# Designing a nanobody against a thiamine-binding protein domain

The target is a thiamine-binding protein domain-containing protein from the Bacteroidota/Chlorobiota group: MDEKVISAEVSFIPIETNNYFEDVNEVLQIIKNAGIQYEINSFSTIVFGEKTKVFGLLRTIFDAMDVNSKFILVAKISNTCGCKIKN

The starting nanobody, numbered sequentially along the chain like the target: QVQLVESGGGSVQAGGSLRLSCAASGRTVSSYYMAWFRQAPGKERENVAVILKKSGLTYYAESVKGRFTISRDNAKNTVYLQMNSLKPEDTAVYYCAAVKGLIDSDYRPEDYDYWGQGTQVTVSS

Structure prediction before any mutation:
């Protein structure tokens, strides 16, 4: 199986909502439960993982939040992440 | 202020199934992050399953993945835990828990504000 590690910087931007931080918190739960490495900052998160898992995570975020919210999902995706992060 | 009442516990043979219910009153369950916890004698209370309030996505402790299913019925204001293929190690008091605010992904008991009284599940060999 392909073990190539890619990266994505993911920004989830709720719109037309009274619950901005709640929506962001829910997306953070989805990312944290994806089983891949992540680094969180204010409103974006960098994730590192196999290509299938990273794209799967993006799809999961979109589909999950599409049910009850309006948002913009922005992703910067690289196939050259430099991802021997721990060593 | 939400009040939670669990039901559906009991005794069952290994391999059997039970369905726990957590009936909420005072507020709607969709306004809360809902979870099931359990506590076996002499052990710490541990998260079993969670359901996210906005998305409805569900997450499970590794020990119950594929056997337990958390679900939510907003019309009945009730959260369920379907427990299949039960094992003796599933024997515990099961608790329904809720919190309205932000949660951490650790799903620790101290992150939850509202708790039911618990319902005993006993799985015999």
């Amino acid at each position: 199986m392909d073990e190539k590690v890619i990266s994505a910087e993911v920004s989830f931007i709720p719109i037309e909502t009274n619950n901005y931080f709640e929506d962001v918190n829910e997306v953070l739960q989805i990312i944290k439960n994806a089983g891949i490495q992540y680094e969180i900052n204010s409103f974006s998160t960098i994730v590192f993982g196999e290509k299938t898992k990273v794209f799967g995570l993006l799809r999961t975020i979109f589909d999950a939040m599409d049910v009850n919210s309006k948002f913009i999902l922005v992703a910067k995706i690289s196939n050259t992440c430099g991802c021997k992060i721990k060593n | 202020q939400v009040q939670l009442v669990e039901s559906g516990g009991g005794s069952v043979q290994a391999g059997g199934s039970l369905r726990l219910s957590c009936a909420a009153s005072g507020r709607t369950v969709s306004s809360y992050y809902m979870a099931w916890f359990r506590q076996a004698p002499g052990k710490e209370r541990e998260n079993v399953a969670v359901i996210l309030k906005k998305s409805g996505l569900t997450y499970y402790a590794e020990s119950v993945k594929g056997r337990f299913t958390i679900s939510r019925d907003n019309a009945k204001n009730t959260v369920y835990l379907q427990m299949n293929s039960l094992k003796p190690e599933d024997t515990a008091v099961y608790y329904c828990a809720a919190v309205k605010g932000l949660i951490d992904s650790d799903y620790r008991p101290e992150d939850y504000d509202y708790w039911g009284q618990g319902t005993q599940v006993t799985v015999s060999s």

All structures and binding outcomes here are computed predictions, not measurements.

## Serine in place of Tyr33, glutamate in place of Ser55, aspartate in place of Tyr107

The starting design is our first reference. Binder Tyr33 (CDR1) and Ser55 (CDR2) hydrogen-bond to target Glu26, and binder Tyr107 (CDR3) to target Asn33. Does the nanobody bind better with these swaps?

No, it is predicted to bind far worse, with no reliable placement on the target. Glutamate beside target Glu26 could be repelled, though no swap can be blamed individually.

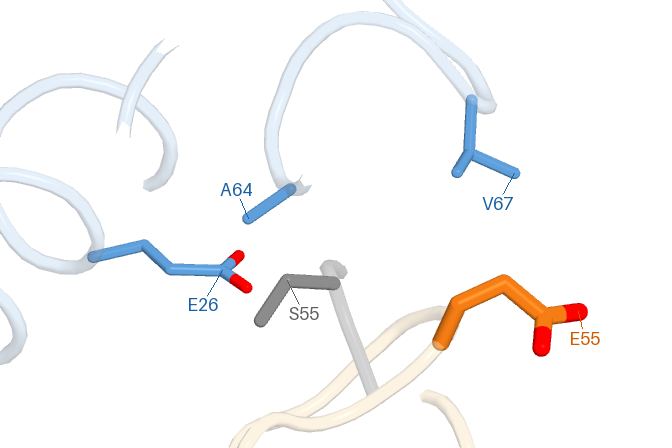
Glutamate in place of binder Ser55, with target Glu26, Ala64 and Val67; old side chains are gray, new ones orange and target residues blue. Only one of the repeated predictions is pictured each time, with dashes for its possible hydrogen bonds; the description keeps to bonds found in a majority of the models.

## Serine in place of Tyr59, leucine in place of Ile103, aspartate in place of Tyr107

Binder Tyr59 (CDR2) and Tyr107 contact target Asn33, while binder Ile103 (CDR3) rests against target Gln29 and bonds to it through its backbone. True or false: these swaps cost binding.

True, the predicted loss is large, and the binding arrangement becomes uncertain. Removing both rings near target Asn33 may contribute.

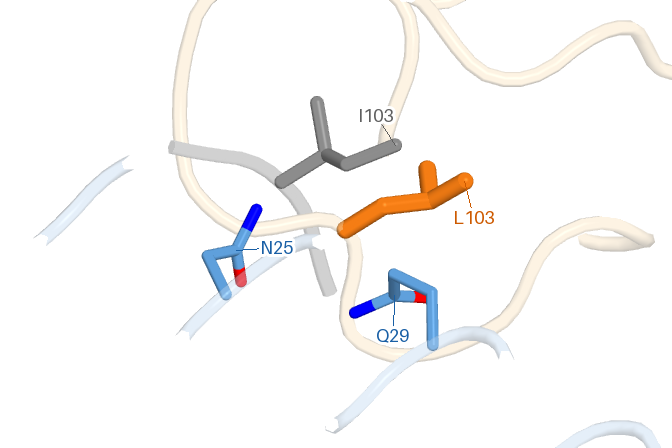
Leucine in place of binder Ile103, with target Asn25 and Gln29.

## Alanine in place of Ile103, phenylalanine in place of Tyr107

These swaps shorten the binder side chain against target Gln29 and remove the hydroxyl that can bond to target Asn33. Is there any binding benefit?

No benefit and no harm is predicted, so the reference stays. Binder Ala103 keeps the backbone bond, Phe107 lies against target Asn33, and binder Ser105 stops packing against target Lys32. Neither isoleucine's bulk nor the hydroxyl appears essential.

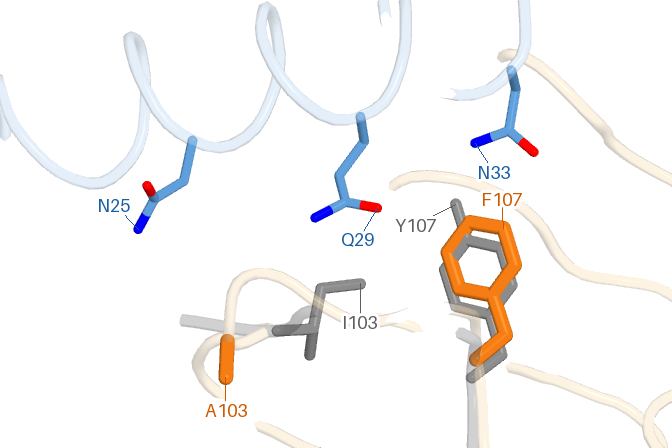
Alanine in place of binder Ile103 and phenylalanine in place of Tyr107, with target Asn25, Gln29 and Asn33.

## Leucine in place of Gly101, glycine in place of Ser105

In CDR3, binder Gly101 has no lasting target contact, and Ser105 leans on target Lys32. Does this variant have better affinity than the reference?

Yes, predicted affinity is better, and it becomes the reference. Binder Leu101 packs against target Phe21 and Asn25, binder Leu102 gains a backbone bond to that asparagine, and Gly105 only grazes the target. Leucine plausibly covers unused surface, although this pair cannot separate the two effects.

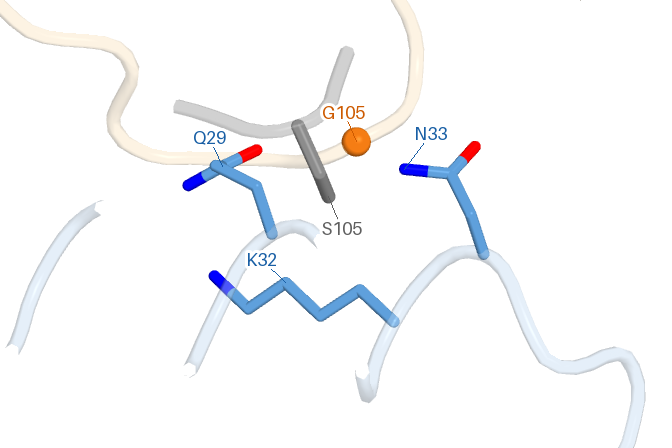
Glycine in place of binder Ser105, with target Gln29, Lys32 and Asn33.

## Proline in place of Lys53, valine in place of Leu102, serine in place of Gly105

Binder Lys53 (CDR2) forms a salt bridge with target Glu22. Binder Leu102 makes backbone bonds to target Asn25 and Gln29, and Gly105 hardly makes contact. Is binding enhanced?

Yes, it is predicted to be enhanced, and all three swaps enter the reference. Binder Pro53 sits against target Glu26, Val102 contacts target Gln29, and the restored Ser105 remains marginal. Binder Lys54 gains contact with target Asn68. Proline may stiffen CDR2 usefully, but the credit belongs to the group.

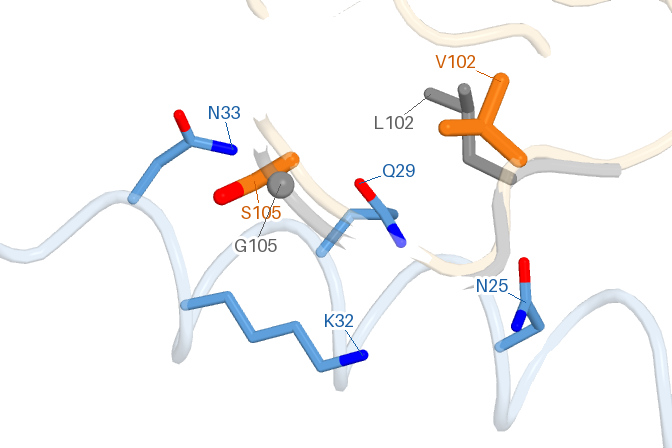
Valine in place of binder Leu102 and serine in place of Gly105, with target Asn25, Gln29, Lys32 and Asn33.

## Histidine in place of Leu52, arginine in place of Pro53, arginine in place of Gly56

In CDR2, binder Leu52 and Pro53 pack against target Glu26, which binder Gly56 only brushes. Do these swaps cost us anything?

Yes, predicted binding falls sharply, leaving no dependable model of the complex. Positive charges might seem suited to a glutamate, but the added bulk may crowd or reshape the loop.

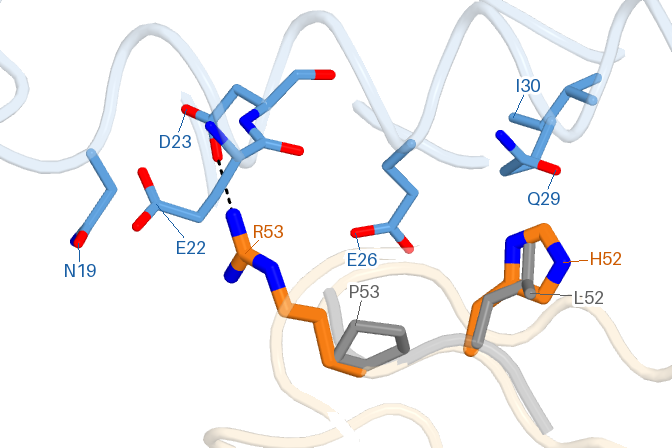
Arginine in place of binder Pro53 and histidine in place of Leu52, with target residues including Glu22, Asp23 and Glu26.

## Valine in place of Ser55, alanine in place of Leu57, tryptophan in place of Tyr59

Along CDR2, binder Ser55 bonds to target Glu26, Leu57 covers target Ile30 and Ala64, and Tyr59 meets target Asn33. Does this variant bind better?

No, far worse by prediction, and its position is unresolved. Valine lacks serine's hydroxyl and alanine covers less greasy surface than leucine; either could matter, as could the larger ring.

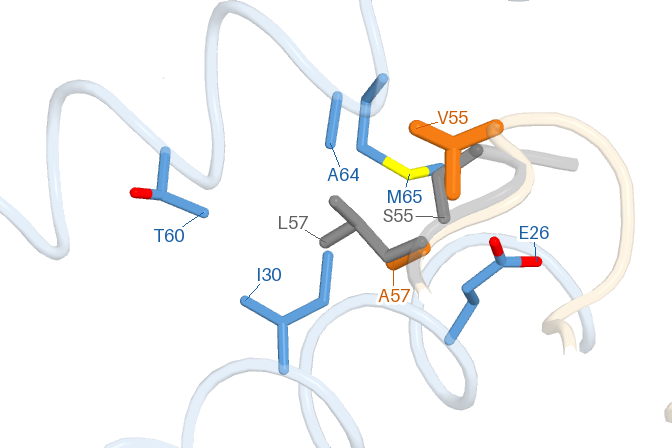
Valine in place of binder Ser55 and alanine in place of Leu57, laid onto the reference's pose, with target residues including Glu26, Ile30 and Ala64.

## Serine in place of Tyr107

In the current reference, binder Tyr107 hydrogen-bonds to target Gln29 and Asn33. True or false: serine here costs binding.

False, it gains predicted binding and becomes the reference. Binder Ser107 makes no persistent target contact, but binder Tyr33 now packs against target Asn25 and bonds to the backbone of target Asn25 and Glu26. Although some contacts elsewhere disappear, removing the ring may let the nanobody settle more favorably.

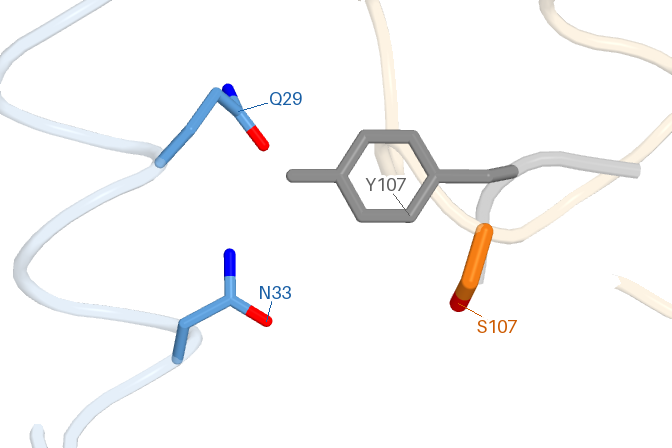
Serine in place of binder Tyr107, with target Gln29 and Asn33.

## Lysine in place of Tyr33

Binder Tyr33 now lies against target Asn25 and Gln29, bonding to target Asn25 and the backbone of Glu26. Does lysine bring any benefit?

None; it is a predicted liability, and the reference stands. Binder Lys33 bonds to target Gln29 but loses tyrosine's other contacts. A flexible chain probably cannot replace a ring that both packs and positions a hydroxyl.

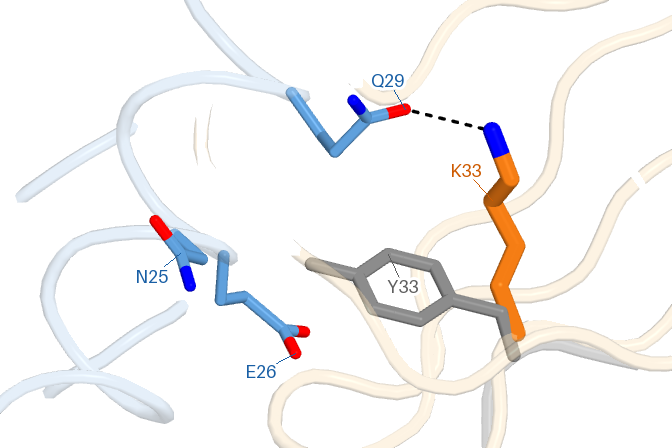
Lysine in place of binder Tyr33, with target Asn25, Glu26 and Gln29.

## Asparagine in place of Ser55

Binder Ser55 bonds to target Glu26 through its backbone and side chain, and touches target Ala64. Does asparagine give better affinity than the reference has?

No, predicted affinity is much poorer. Binder Asn55 keeps those contacts and reaches target Met65, while binder Leu52 loses its packing against target Glu26. The contacts hardly explain so large a drop; space may be tight here.

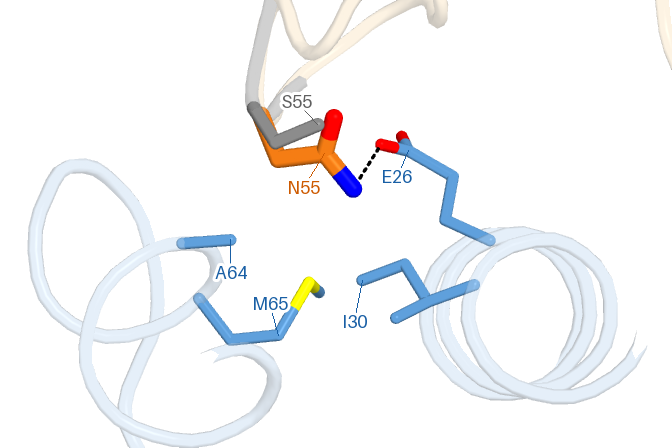
Asparagine in place of binder Ser55, with target Glu26, Ile30, Ala64 and Met65.

## Leucine in place of Tyr59

Binder Tyr59 rests against target Asn33. Is binding enhanced by leucine?

No, it is predicted to be diminished. Binder Leu59 still touches target Asn33, but nearby Leu57 loses target Ala64. Tyrosine may therefore help seat its neighbor as well as make its own contact.

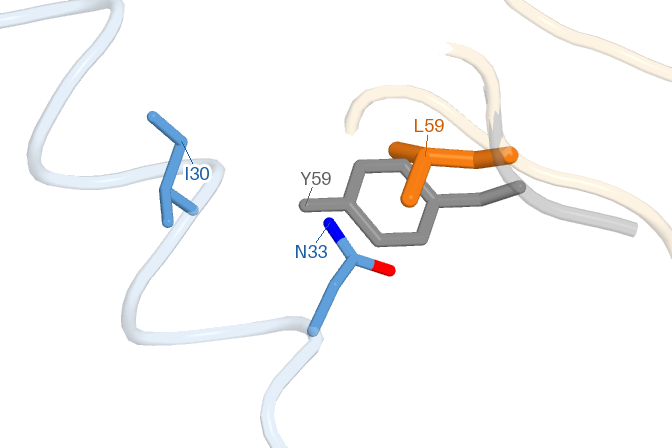
Leucine in place of binder Tyr59, with target Ile30 and Asn33.

## Serine in place of Pro53, asparagine in place of Asp104, histidine in place of Asp106

Binder Pro53 lies against target Glu26. In CDR3, the backbone of binder Asp104 bonds to target Lys32, and Asp106 bonds to target Asn33. Do these swaps cost us anything?

Yes, much of the predicted binding is lost. The CDR3 bonds survive and binder Ser53 bonds to target Glu26, but binder Tyr33 loses its bonds to the target backbone. A looser CDR2, or less negative charge near target Lys32, could be responsible.

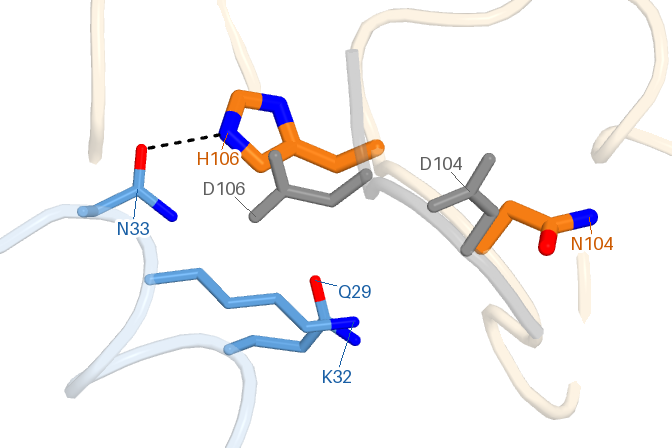
Histidine in place of binder Asp106 and asparagine in place of Asp104, with target Gln29, Lys32 and Asn33.

## Tryptophan in place of Tyr33, isoleucine in place of Leu52, arginine in place of Tyr59

Binder Tyr33 contacts target Asn25, Glu26 and Gln29; binder Leu52 packs against target Glu26 and Ile30; and binder Tyr59 meets target Asn33. Does this combination bind better?

No, it is predicted to be far worse, without a trustworthy pose. Even swaps within a chemical class alter shape, and tryptophan lacks tyrosine's hydroxyl, but the cause remains unclear.

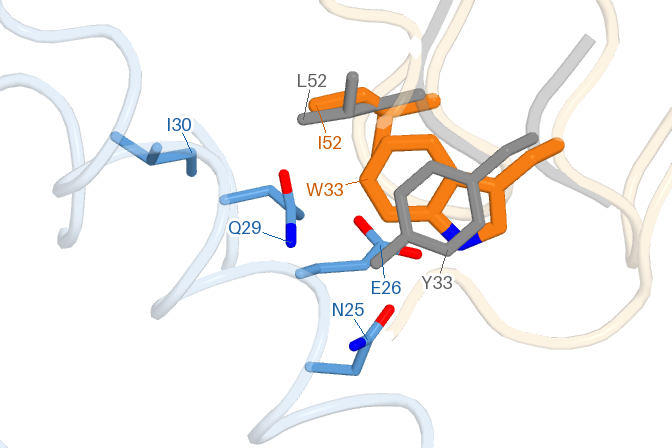
Tryptophan in place of binder Tyr33 and isoleucine in place of Leu52, with target Asn25, Glu26, Gln29 and Ile30.

## Glycine in place of Leu101

Binder Leu101 now packs against target Glu22 and Asn25. True or false: returning to glycine costs binding.

True, and the predicted cost is large. Binder Gly101 only skims target Glu22, and binder Tyr33 loses its bonds to the target backbone, despite new contacts from binder Val102 and Ile103. This lone swap shows that leucine matters, probably by covering the helix surface and steadying neighboring contacts.

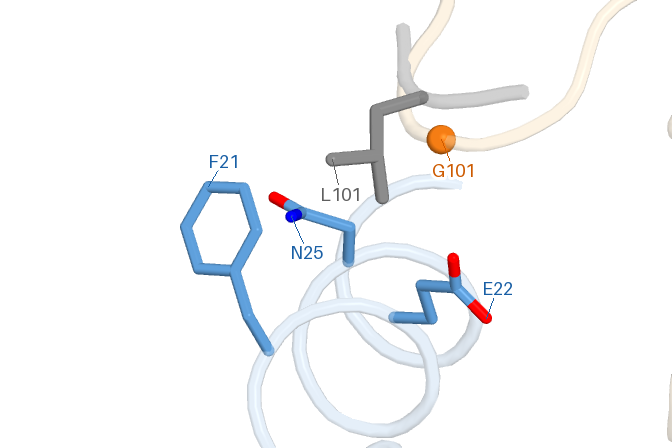
Glycine in place of binder Leu101, with target Phe21, Glu22 and Asn25.

## Lysine in place of Pro53, glycine in place of Leu101

Binder Pro53 touches target Glu26, and Leu101 touches target Glu22 and Asn25. Is there any benefit in restoring both starting residues?

None; the pair is a severe predicted liability. Binder Lys53 touches target Glu22 without its original salt bridge, and Gly101 makes almost no contact. Glycine alone is already very costly, so this says little about lysine.

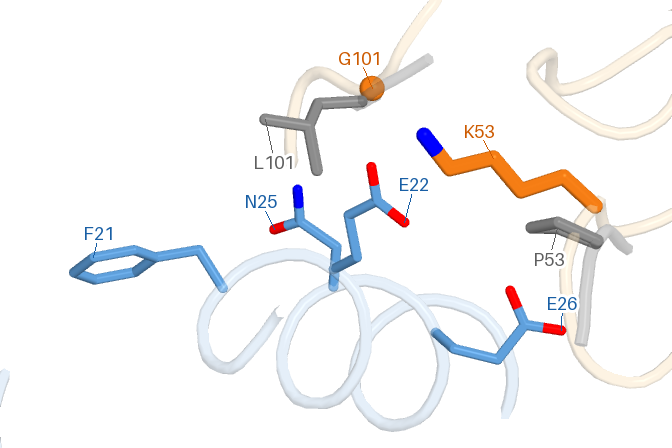
Glycine in place of binder Leu101 and lysine in place of Pro53, with target Phe21, Glu22, Asn25 and Glu26.

## Serine in place of Leu57, leucine in place of Asp111

Binder Leu57 covers target Ile30 and Ala64, while Asp111 (CDR3) has no regular target contact. Does this variant have better affinity than the reference?

No, its expected affinity is far poorer. Binder Ser57 scarcely reaches the hydrophobic patch, and Leu111 makes no lasting contact. Lost packing is the likelier cause, though an indirect effect on CDR3 is possible.

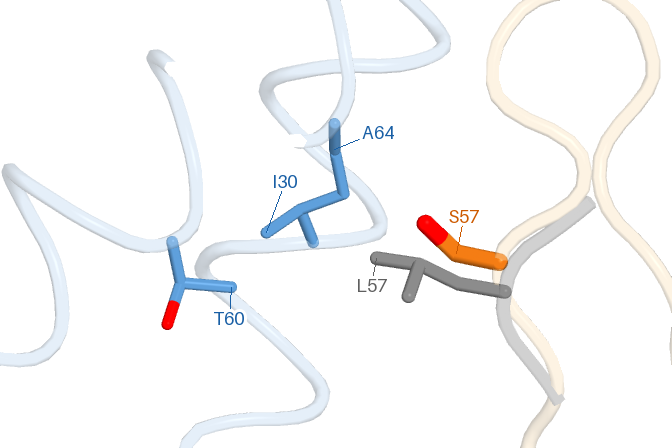
Serine in place of binder Leu57, with target Ile30, Thr60 and Ala64.

## Glutamine in place of Tyr33, alanine in place of Leu52, threonine in place of Lys54

Binder Tyr33 and Leu52 contact the target helix around Glu26. Binder Lys54 forms a salt bridge with target Asp23 and backbone bonds to target Glu26 and Asn68. Is binding enhanced?

No, it is greatly diminished in the prediction, and no convincing complex emerges. Shedding a ring, hydrophobic bulk and a complementary charge together probably removes too much.

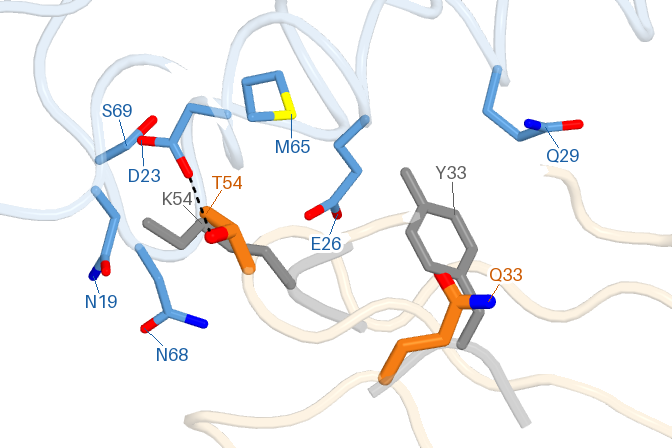
Threonine in place of binder Lys54 and glutamine in place of Tyr33, with target residues including Asp23, Glu26, Gln29 and Asn68.

## Asparagine in place of Tyr33, tyrosine in place of Leu101

Binder Tyr33 and Leu101 both pack against target Asn25, and Leu101 also touches target Glu22. Do these swaps cost us anything?

Yes, the modelled loss is large. Binder Tyr101 still meets target Asn25, but binder Asn33 hardly reaches it. A ring at binder position 101 apparently cannot make up for the one removed from CDR1, and may itself fit poorly.

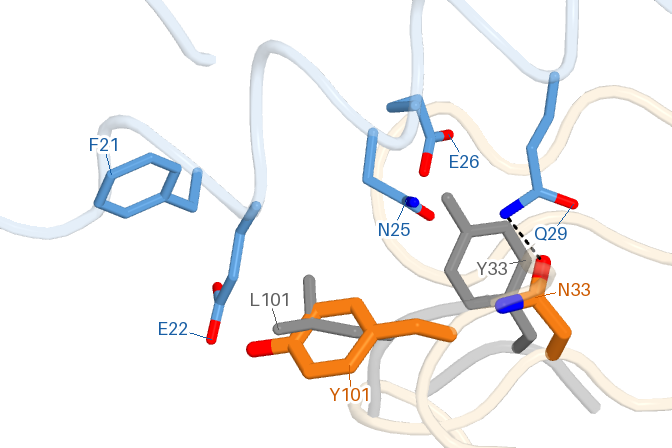
Asparagine in place of binder Tyr33 and tyrosine in place of Leu101, with target residues including Glu22, Asn25 and Gln29.

## Glycine in place of Pro53, threonine in place of Ser55, asparagine in place of Asp106

Binder Pro53 and Ser55 contact target Glu26, and binder Asp106 bonds to target Asn33. Does the nanobody bind better with these swaps?

No, predicted binding is far worse. Binder Thr55 preserves serine's bonds, but Gly53 has little contact and Asn106 loses target Asn33. Added loop flexibility, threonine's extra methyl or the lost bond could each contribute.

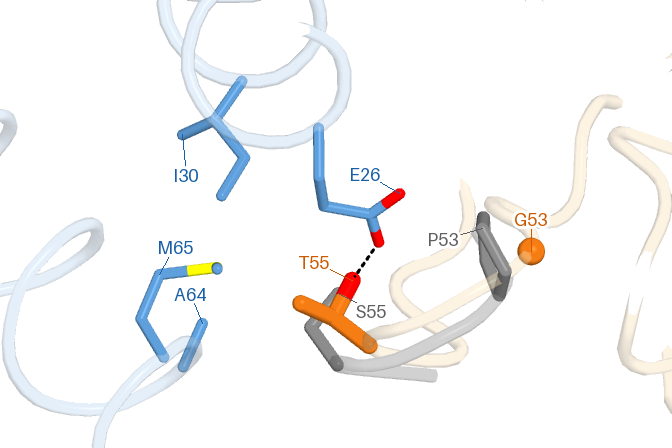
Threonine in place of binder Ser55 and glycine in place of Pro53, with target Glu26, Ile30, Ala64 and Met65.

## The design carried forward

The best design has proline in place of Lys53, leucine in place of Gly101, valine in place of Leu102 and serine in place of Tyr107. It is predicted to bind far better than the start, with a confidently modelled interface.

Its sequence is: QVQLVESGGGSVQAGGSLRLSCAASGRTVSSYYMAWFRQAPGKERENVAVILPKSGLTYYAESVKGRFTISRDNAKNTVYLQMNSLKPEDTAVYYCAAVKLVIDSDSRPEDYDYWGQGTQVTVSS

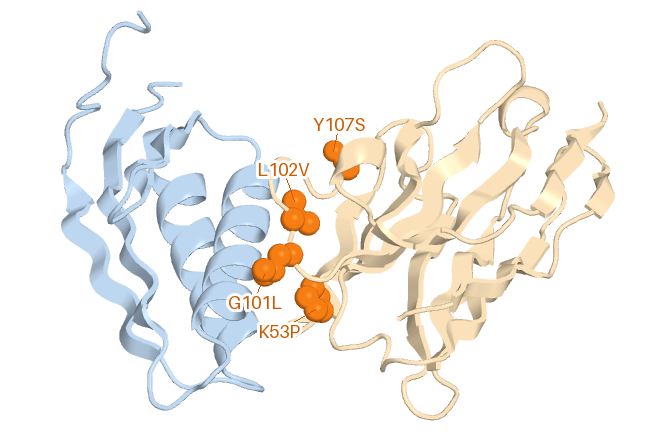
The whole final complex, with the target pale blue, the binder pale orange and side chains that differ from the start as orange spheres.

## What this target wants from a binder

The predictions favor a close fit along the target helix from Phe21 to Asn33, extending to target Ala64 and Asn68. Single swaps support four binder residues: Tyr33, whose ring and hydroxyl engage the region around target Asn25; a small, hydrogen-bonding Ser55 at target Glu26; an aromatic Tyr59 at target Asn33; and a hydrophobic Leu101 over target Glu22 and Asn25. At binder position 107, serine is favored over tyrosine despite making no steady contact.

Evidence for the rest comes from combined swaps and modelled contacts. It favors hydrophobic binder Leu52 and Leu57 over target Ile30, compact Pro53 against target Glu26, and positively charged Lys54 and Lys100 facing target Asp23 and Glu22, respectively. In CDR3, binder Val102 and Asp104 supply backbone bonds to target Asn25 and Lys32, and Asp106 bonds to target Asn33.

The predictions argue against enlarging binder Ser55, replacing Tyr33 or Tyr59, stripping the side chain from Leu101 and, less certainly, shrinking Leu57 or crowding CDR2 with arginines. They also caution against judging a swap by its own contacts alone, since those can survive while predicted binding falls.